Mutating a nanobody against an Hpt domain-containing protein

The target is an Hpt domain-containing protein from Acetobacteraceae.

Target sequence: MSAIDPEIAGQLATDLPRDVFRTIVQTFEVDLARLVSEMIAAVKANDLEEYRRGAHGLAGAAGAIGARDLERAARRAMDPKDQTPPVTMIRDIGSLAQAALTELSALAREG

Starting nanobody, numbered sequentially along the chain: QVQLQESGGGLVQAGGSLRLSCAASGNASSNDLMGWYRQAPGKEREFVAAITYNGNTFYADSVKGRFTISRDNAKNTVYLQMNSLKPEDTAVYYCASLNTRYWGQGTQVTVSS

Folding the sequences together gives this model.
């Protein structure tokens, strides 16, 4: 249901000082936005290598913060055997990233 | 299952240095958010440092400028370089994979005056 796994978010909030938690969440917020922008640019440039490199980075960032649906989509995008067109994948990734960024922004404000 | 093994602890004089290592095995992922925690006798466990998959680092105020966390993803290993050690740094140090909720067994660091 939530874009950010609440068990992971709750554990991080419990196990980290509040200011460290806030800074980590803000860092991932910036990182996710940047990686999605890079993937969009790669799709527009028809640069499949850069698209898959961006997907690899996005999978890592999403996994670290518990954005599970985004992580799964990114892992599909990095897989050269997946035949989903990049333009279709980036639309799905964009939607999932928007949902994750909204939840991350909320988590950072509550800290 | 992820297994975390700490090493590098020991006895050191105040002002000295130690380097802790945390080797991850099992189903460990290079995208794990890794960290170090410590627990001194009679105190609650406290955060020391964390590092992301792409190398961003975070530190408790008490160790900033003295400790450096790093990672070698090819070896699936995280390091904590501890410089300018003080008796107050004496604790059991735990490695953790924060986003997968696995913890190591801990390694003792003792800083004598």
């Amino acid at each position: 249901m939530s874009a950010i796994d609440p068990e992971i978010a709750g554990q991080l909030a419990t196990d980290l000082p509040r200011d460290v938690f806030r800074t980590i969440v803000q860092t991932f917020e910036v990182d996710l936005a940047r990686l999605v922008s890079e993937m969009i640019a790669a799709v527009k440039a028809n640069d499949l290598e850069e698209y898959r490199r961006g997907a690899h980075g996005l999978a890592g960032a999403a996994g670290a913060i518990g954005a599970r649906d985004l992580e799964r989509a990114a892992r599909r995008a990095m897989d050269p055997k997946d035949q989903t067109p990049p333009v279709t994948m980036i639309r799905d990734i964009g939607s999932l990233a928007q949902a994750a960024l909204t939840e991350l922004s909320a988590l950072a404000r509550e800290g | 299952q992820v297994q975390l093994q700490e090493s590098g602890g020991g006895l050191v004089q105040a002002g000295g240095s130690l380097r802790l290592s945390c080797a991850a095995s099992g189903n460990a992922s290079s995208n794990d958010l890794m960290g170090w925690y410590r627990q001194a006798p009679g105190k609650e466990r406290e955060f020391v440092a964390a590092i992301t998959y792409n190398g961003n680092t975070f530190y408790a105020d008490s160790v900033k400028g003295r400790f450096t966390i790093s990672r070698d993803n090819a070896k699936n290993t995280v390091y904590l370089q501890m410089n300018s050690l003080k008796p107050e740094d004496t604790a059991v140090y735990y490695c953790a994979s924060l986003n997968t909720r696995y913890w190591g067994q801990g390694t003792q660091v003792t800083v004598s005056s």

Every structure and every verdict on binding here comes from computation rather than measurement.

Trial 1. What happens when the binder takes serine in place of Asn31, proline in place of Tyr53 and serine in place of Phe58? Asn31 touches target Gly60, Tyr53 meets target Ala61 and hydrogen-bonds to Asp31, and Phe58 covers target Thr23, Ile24 and Thr27.

Result: Predicted affinity decreases, and the starting design remains the incumbent. Pro53 lies against target Gly60 and Ala64, while both serines only graze the surface. Losing aromatic packing is a plausible cause, though no single mutation can be blamed.

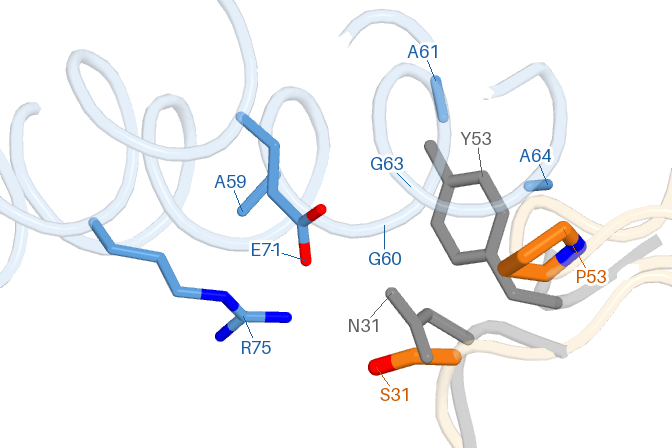
Proline in place of Tyr53 and serine in place of Asn31 near target Gly60, Ala61 and Ala64, with old side chains gray, new ones orange and target residues blue. Each close-up shows one of several predicted models, with close polar atoms joined by dashes; the text goes by what most predictions agree on, which may be fewer bonds.

Trial 2. Binder Asn99, in CDR3, rests against target Ala64. What does tyrosine in place of Asn99 do?

Result: The variant comes out far behind in the prediction. Tyr99 reaches target Ile8, Gly63 and Glu71, hydrogen-bonding to the last. These added contacts do not explain the loss, although a rigid ring may be awkward to accommodate here.

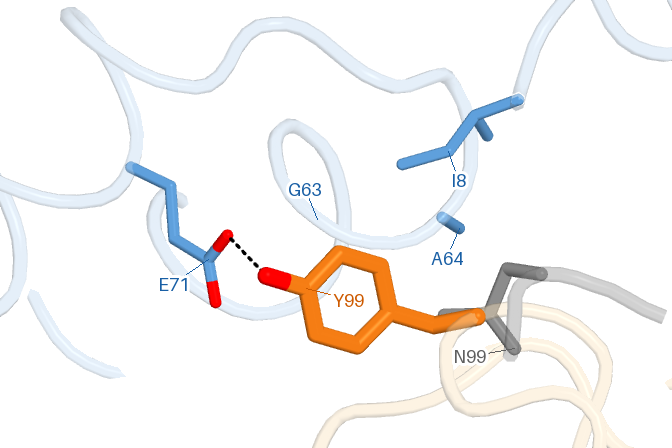
Tyrosine in place of Asn99, with target Ile8, Gly63, Ala64 and Glu71.

Trial 3. How about leucine in place of Tyr59, a CDR2 residue that just brushes target Val20?

Result: Predicted affinity is about the same, and the incumbent stays. Leu59 makes no lasting contact, and binder Phe58 loses touch with target Thr27. Position 59 seems too peripheral to matter much.

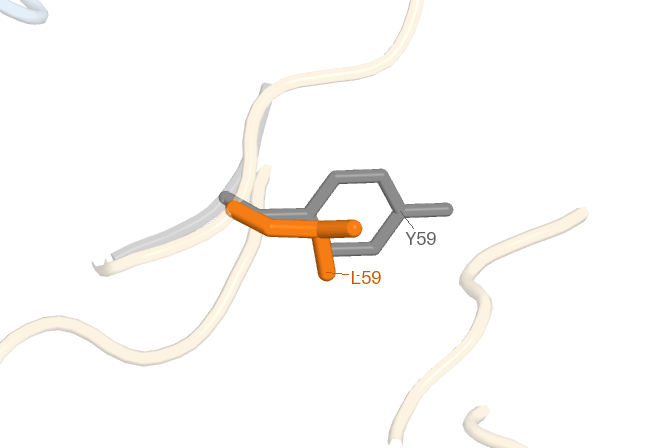
Leucine in place of Tyr59, with no target residue near enough to draw.

Trial 4. Binder Arg101 lies against target Gln11. What follows from glycine in place of Arg101?

Result: The prediction is essentially level, so arginine is retained. Gly101 only skims Gln11, which suggests that the long side chain contributes little in this design.

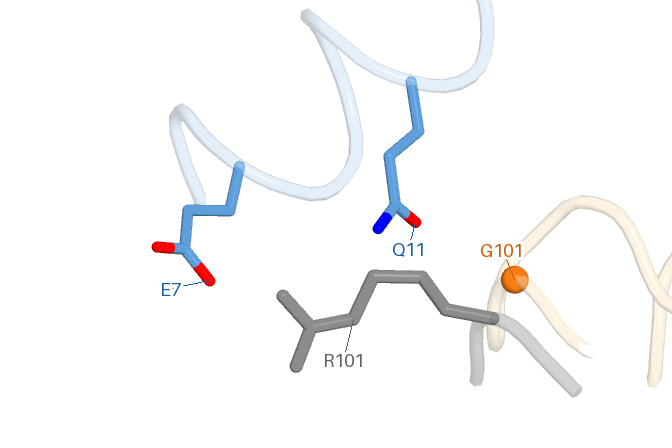
Glycine in place of Arg101, with target Glu7 and Gln11.

Trial 5. What if CDR2 takes serine in place of Thr52, phenylalanine in place of Tyr53 and proline in place of Phe58? Thr52 touches target Phe28, Tyr53 engages target Asp31 and Ala61, and Phe58 spans target Thr23, Ile24 and Thr27.

Result: The combination is predicted to diminish binding. The binder settles differently, with Ser52 grazing target Thr27 and Pro58 making no consistent contact. Phe53 meets target Gly57 and Ala61 but lacks the hydroxyl that bonded to Asp31. Reduced packing and the missing bond may both contribute.

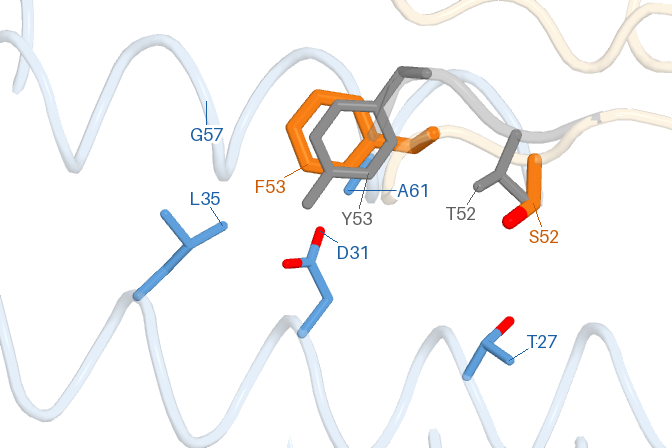
Phenylalanine in place of Tyr53 and serine in place of Thr52 near target Thr27, Asp31, Gly57 and Ala61, with the old binder overlaid on the new pose.

Trial 6. What does methionine in place of Thr52 do, given that the threonine sits against target Phe28?

Result: Predicted affinity increases, and this design becomes the incumbent. Met52 lies across target Ile24, Thr27 and Phe28. Nearby, binder Phe58 picks up target Val20, while it and binder Asn56 let go of Thr27. A longer, flexible, nonpolar side chain probably fits this largely hydrophobic helix face better.

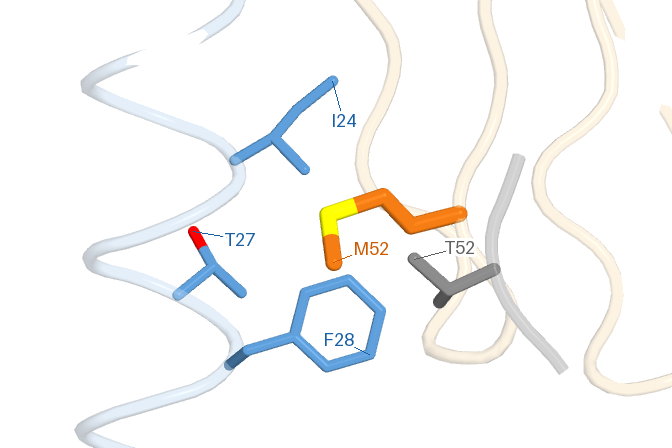
Methionine in place of Thr52, with target Ile24, Thr27 and Phe28.

Trial 7. Binder Ala28, in CDR1, has no regular contact with the target. What comes of glutamate in place of Ala28?

Result: Predicted affinity is lower, so alanine stays. Glu28 finds no stable partner either, and the contacts leave the decline unexplained.

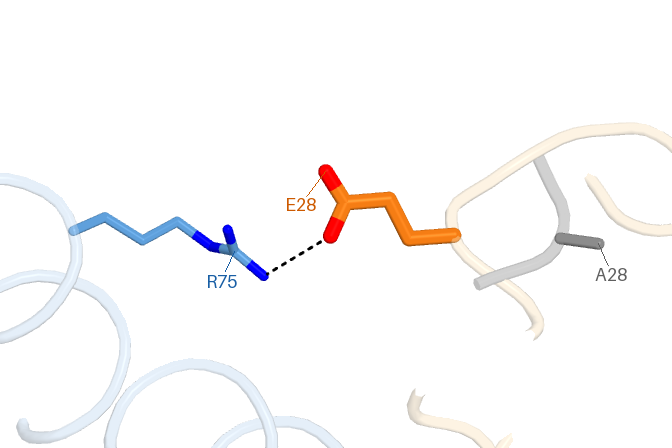
Glutamate in place of Ala28 near target Arg75, with the old binder overlaid on the new pose.

Trial 8. Binder Asn31 leans on target Gly60. How does the design fare with histidine in place of Asn31?

Result: It comes out ahead in the prediction, and His31 joins Met52 in the incumbent. The histidine touches target Gly60 and Ala61, although binder Leu33 loses contact with target Leu12. In this pose, the ring may cover the flat patch formed by these small residues better than asparagine does.

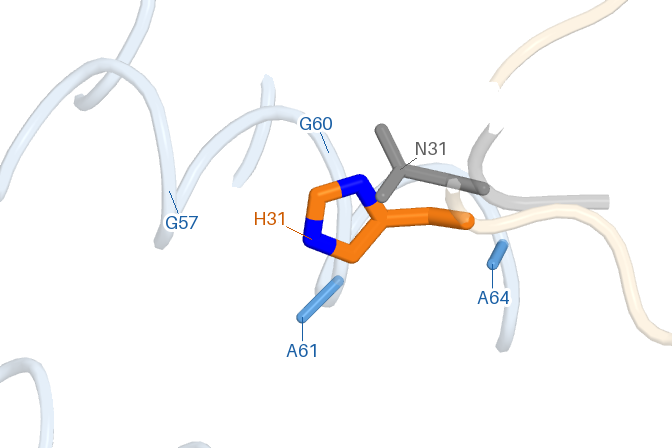
Histidine in place of Asn31, with target Gly57, Gly60, Ala61 and Ala64.

Trial 9. What happens with glutamate in place of Ala28, tyrosine in place of Asp32 and arginine in place of Asn99? Neither Ala28 nor Asp32 reliably touches the target, whereas Asn99 rests on target Ala64 and hydrogen-bonds to its backbone.

Result: The set is predicted to boost binding, and all three mutations enter the incumbent. The binder repositions. Glu28 touches target His56 and Gly60 and forms a salt bridge with Arg75. Tyr32 covers target Phe28, Gly60, Ala61 and Ala64 and hydrogen-bonds to Asp31. Arg99 meets target Ile8 and Ala64 and bonds to the Gly63 backbone, though it approaches the similarly charged Arg68.

Binder Ser29 and Asn54 also gain hydrogen bonds, to the target's Ala59 backbone and Asp31 respectively, while binder His31 leaves Gly60. Fuller engagement of CDR1 probably helps, but no mutation can take sole credit. Glu28 was unfavorable alone, so its value may depend on its neighbors.

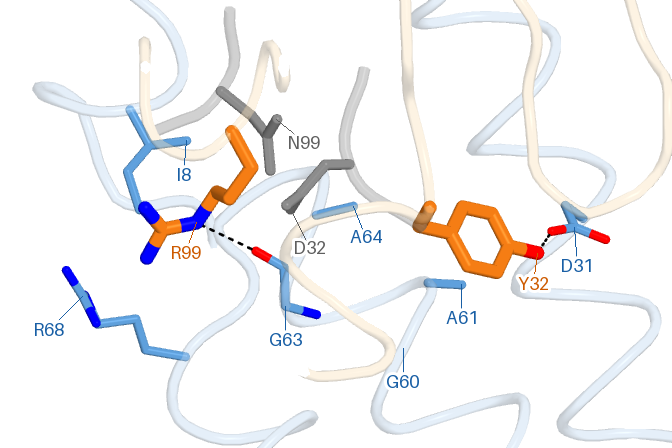
Arginine in place of Asn99 and tyrosine in place of Asp32, with target Ile8, Asp31, Gly60, Ala64 and Arg68.

Trial 10. Binder Asn54 now hydrogen-bonds to target Asp31. What is the effect of leucine in place of Asn54?

Result: Predicted affinity holds about steady, and the incumbent keeps asparagine. Leu54 still lies against Asp31 without the hydrogen bond. Either that bond is worth little or the packing compensates for it.

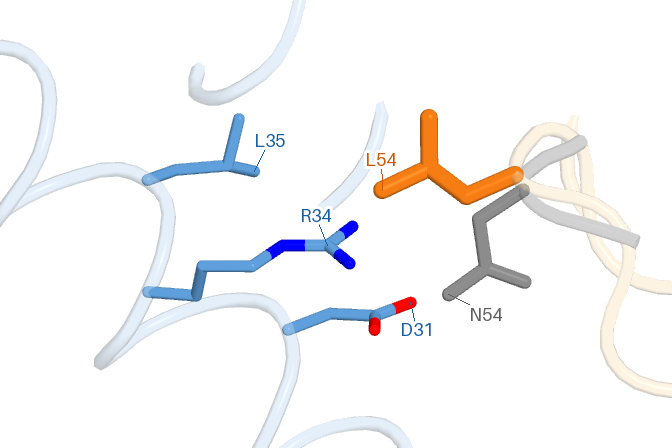
Leucine in place of Asn54, with target Asp31, Arg34 and Leu35.

Trial 11. Binder Ser29 sits against target Gly63 and hydrogen-bonds to Glu71, Arg75 and the Ala59 backbone. What about aspartate in place of Ser29?

Result: Predicted affinity decreases sharply. Asp29 forms a salt bridge with target Arg75 but brings its negative charge close to Glu71, and binder Glu28 loses its own bridge to Arg75. The design appears to trade one salt bridge for another while adding repulsion and giving up the serine's hydrogen bonds.

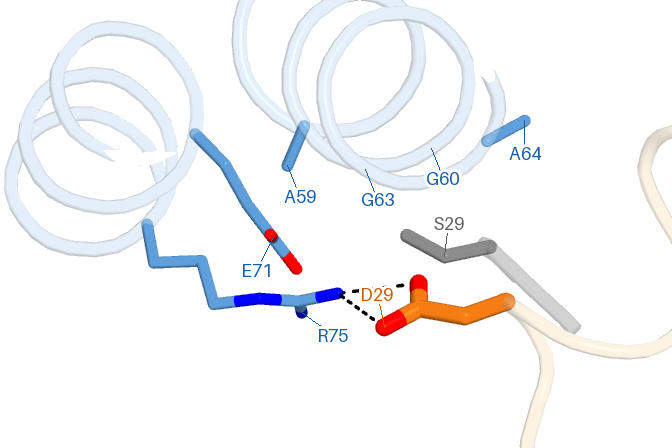
Aspartate in place of Ser29, with target Ala59, Gly63, Glu71 and Arg75.

Trial 12. In the incumbent, Met52 contacts target Thr27, Phe28 and Asp31. How does asparagine in place of Met52 compare?

Result: It comes out behind in the prediction. Asn52 only brushes Thr27 and Asp31. CDR1 contacts change too, with binder Tyr32 gaining a bond to target Arg75 and binder Ser29 losing its bond to target Ala59. Like threonine, asparagine is probably too short and polar to match methionine here.

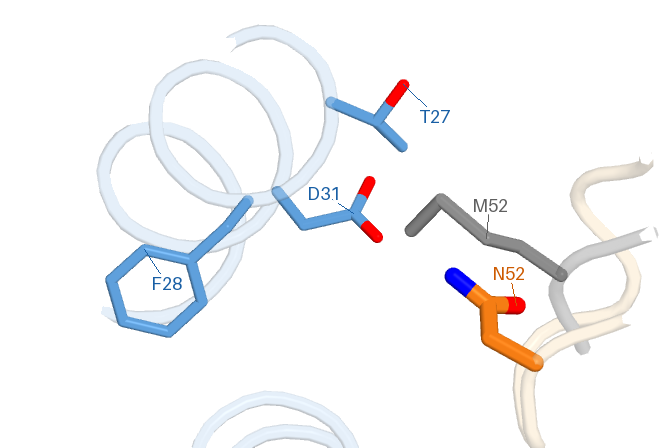
Asparagine in place of Met52, with target Thr27, Phe28 and Asp31.

Trial 13. Binder Tyr32 lies over target Phe28, Gly60, Ala61 and Ala64 and bonds to Asp31. What does alanine in place of Tyr32 bring?

Result: Predicted affinity is lower. Ala32 reaches only Ala64. Binder Tyr53 picks up target Phe28 and Asp31, but binder Glu28 loses its salt bridge and Ser29 its bond to target Ala59. The tyrosine at 32 likely both fills space between the helices and steadies CDR1.

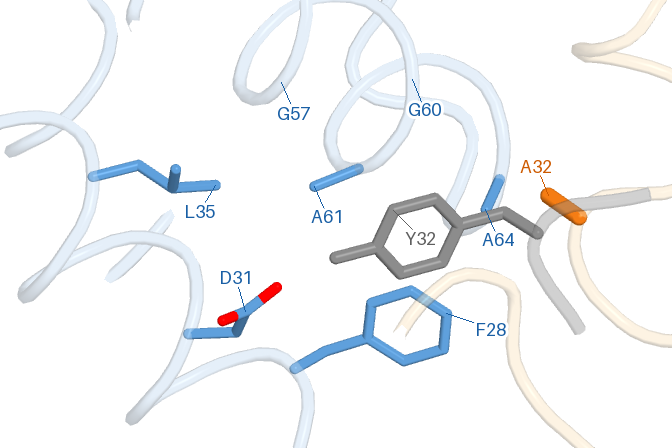
Alanine in place of Tyr32, with target Phe28, Asp31, Gly60, Ala61 and Ala64.

Trial 14. Binder Leu98 nestles against target Leu12 and Leu16. What happens with arginine in place of Leu98?

Result: The mutation is predicted to diminish binding greatly. Arg98 makes only glancing contact with Leu12, and over in CDR1 the links to target Arg75 from Glu28 and to target Ala59 from Ser29 disappear. A charged group is presumably a poor match for this leucine patch.

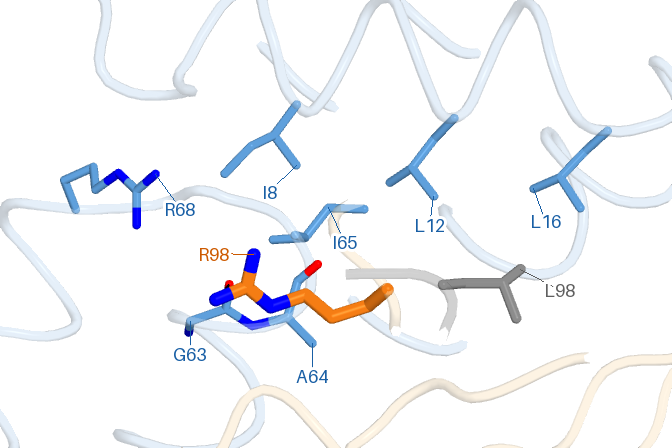
Arginine in place of Leu98, with target Ile8, Leu12, Leu16 and Arg68.

Trial 15. Binder His31 no longer has a consistent partner on the target. What does leucine in place of His31 do?

Result: Predicted affinity is higher, and Leu31 passes into the incumbent. The leucine has no lasting target contact either, so the contacts do not account for the gain. An effect on the shape of CDR1 is possible.

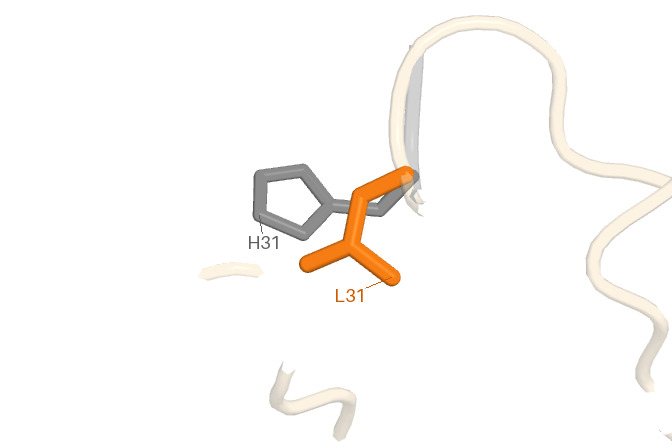
Leucine in place of His31, with no target residue near enough to draw.

Trial 16. Binder Tyr59 still skims target Val20. How about tryptophan in place of Tyr59?

Result: The prediction is roughly a tie, and the incumbent stands. Trp59 touches Val20 just as lightly, and binder Met52 loses contact with target Asp31. As with leucine, the position seems to lie too far out for its side chain to count.

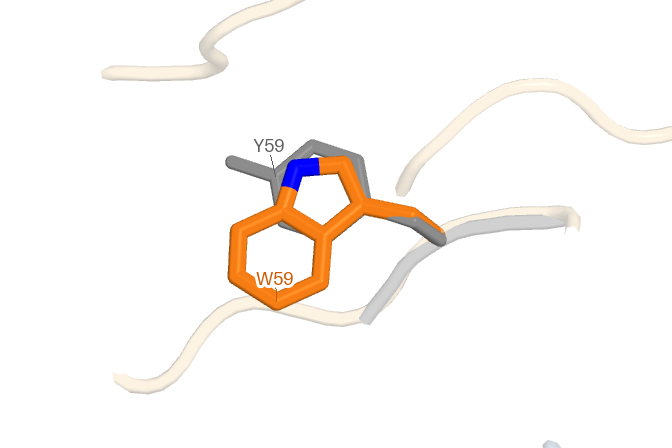
Tryptophan in place of Tyr59, with no target residue near enough to draw.

Trial 17. Binder Leu33 rests on target Ile24. What follows from arginine in place of Leu33?

Result: Predicted affinity is far lower. The binder can no longer be placed reliably on the target, so no new contacts can be described. One possibility is that a long, charged side chain cannot be housed in this nonpolar part of the interface.

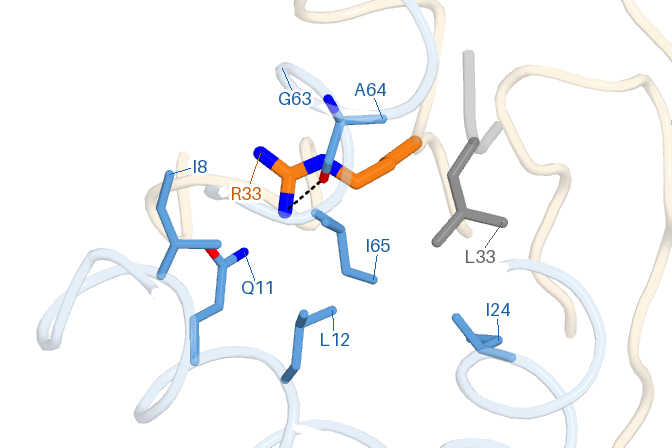
Arginine in place of Leu33, with target Ile8, Leu12, Ile24 and Ile65.

Trial 18. What if CDR1 takes glutamine in place of Glu28, alanine in place of Ser29 and tryptophan in place of Tyr32? Glu28 pairs with target Arg75, and Ser29 bonds to target Glu71, Arg75 and the backbone of Ala59 and Gly60. Tyr32 covers the patch around target Phe28 and Ala61 and bonds to Asp31.

Result: The variant comes out far behind the incumbent in the prediction. Gln28 still touches target Gly60, Ala29 touches target Gly63, and Trp32 keeps the tyrosine's packing partners, but the salt bridge and hydrogen bonds of these positions are gone. That suggests the polar contacts matter collectively, without showing which matters most.

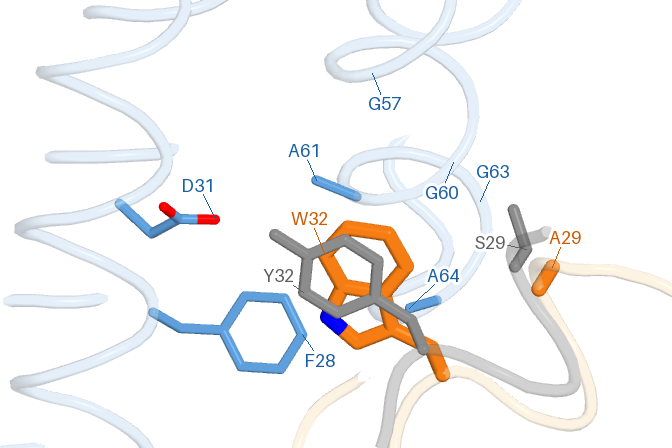
Tryptophan in place of Tyr32 and alanine in place of Ser29, with target Phe28, Asp31, Gly60 and Gly63.

The best design overall is the incumbent from trial 15, carrying Glu28, Leu31, Tyr32, Met52 and Arg99. Its predicted affinity is far higher than that of the starting nanobody, and its interface is modelled with confidence.

Final sequence: QVQLQESGGGLVQAGGSLRLSCAASGNESSLYLMGWYRQAPGKEREFVAAIMYNGNTFYADSVKGRFTISRDNAKNTVYLQMNSLKPEDTAVYYCASLRTRYWGQGTQVTVSS

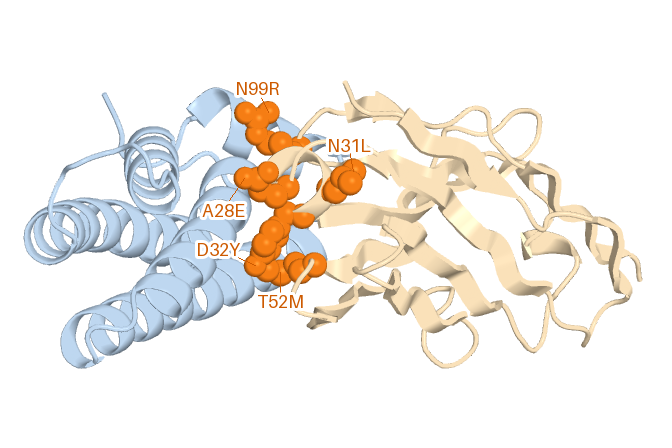
The final complex, with the target pale blue, the binder pale orange and side chains that differ from the start as orange spheres.

What, then, does this target want from a binder? In CDR1, the predictions favor tyrosine at 32, with its ring over the small residues around target Ala61 and a hydrogen bond to target Asp31. They favor a small, neutral hydrogen-bonding residue, serine, at 29 beside target Glu71 and Arg75. Glutamate at 28 pairs with that arginine in this setting, though it is unfavorable when introduced alone. Leucine is preferred to histidine at 31, for no visible reason.

The predictions also favor nonpolar side chains facing the target's hydrophobic surface: methionine at 52 against Thr27 and Phe28, leucine at 33 against Ile24, and leucine at 98 against Leu12 and Leu16. Binder Phe47 and Phe58 extend that packing, though neither is tested alone. Arginine at 99 is supported only in combination, while positions 54, 59 and 101 tolerate the substitutions tried.

The changes to avoid, as modelled, are arginine at binder positions 33 or 98, aspartate at 29, tyrosine at 99, a short polar residue at 52, alanine at 32, and stripping CDR1 of its salt bridge and hydrogen bonds together.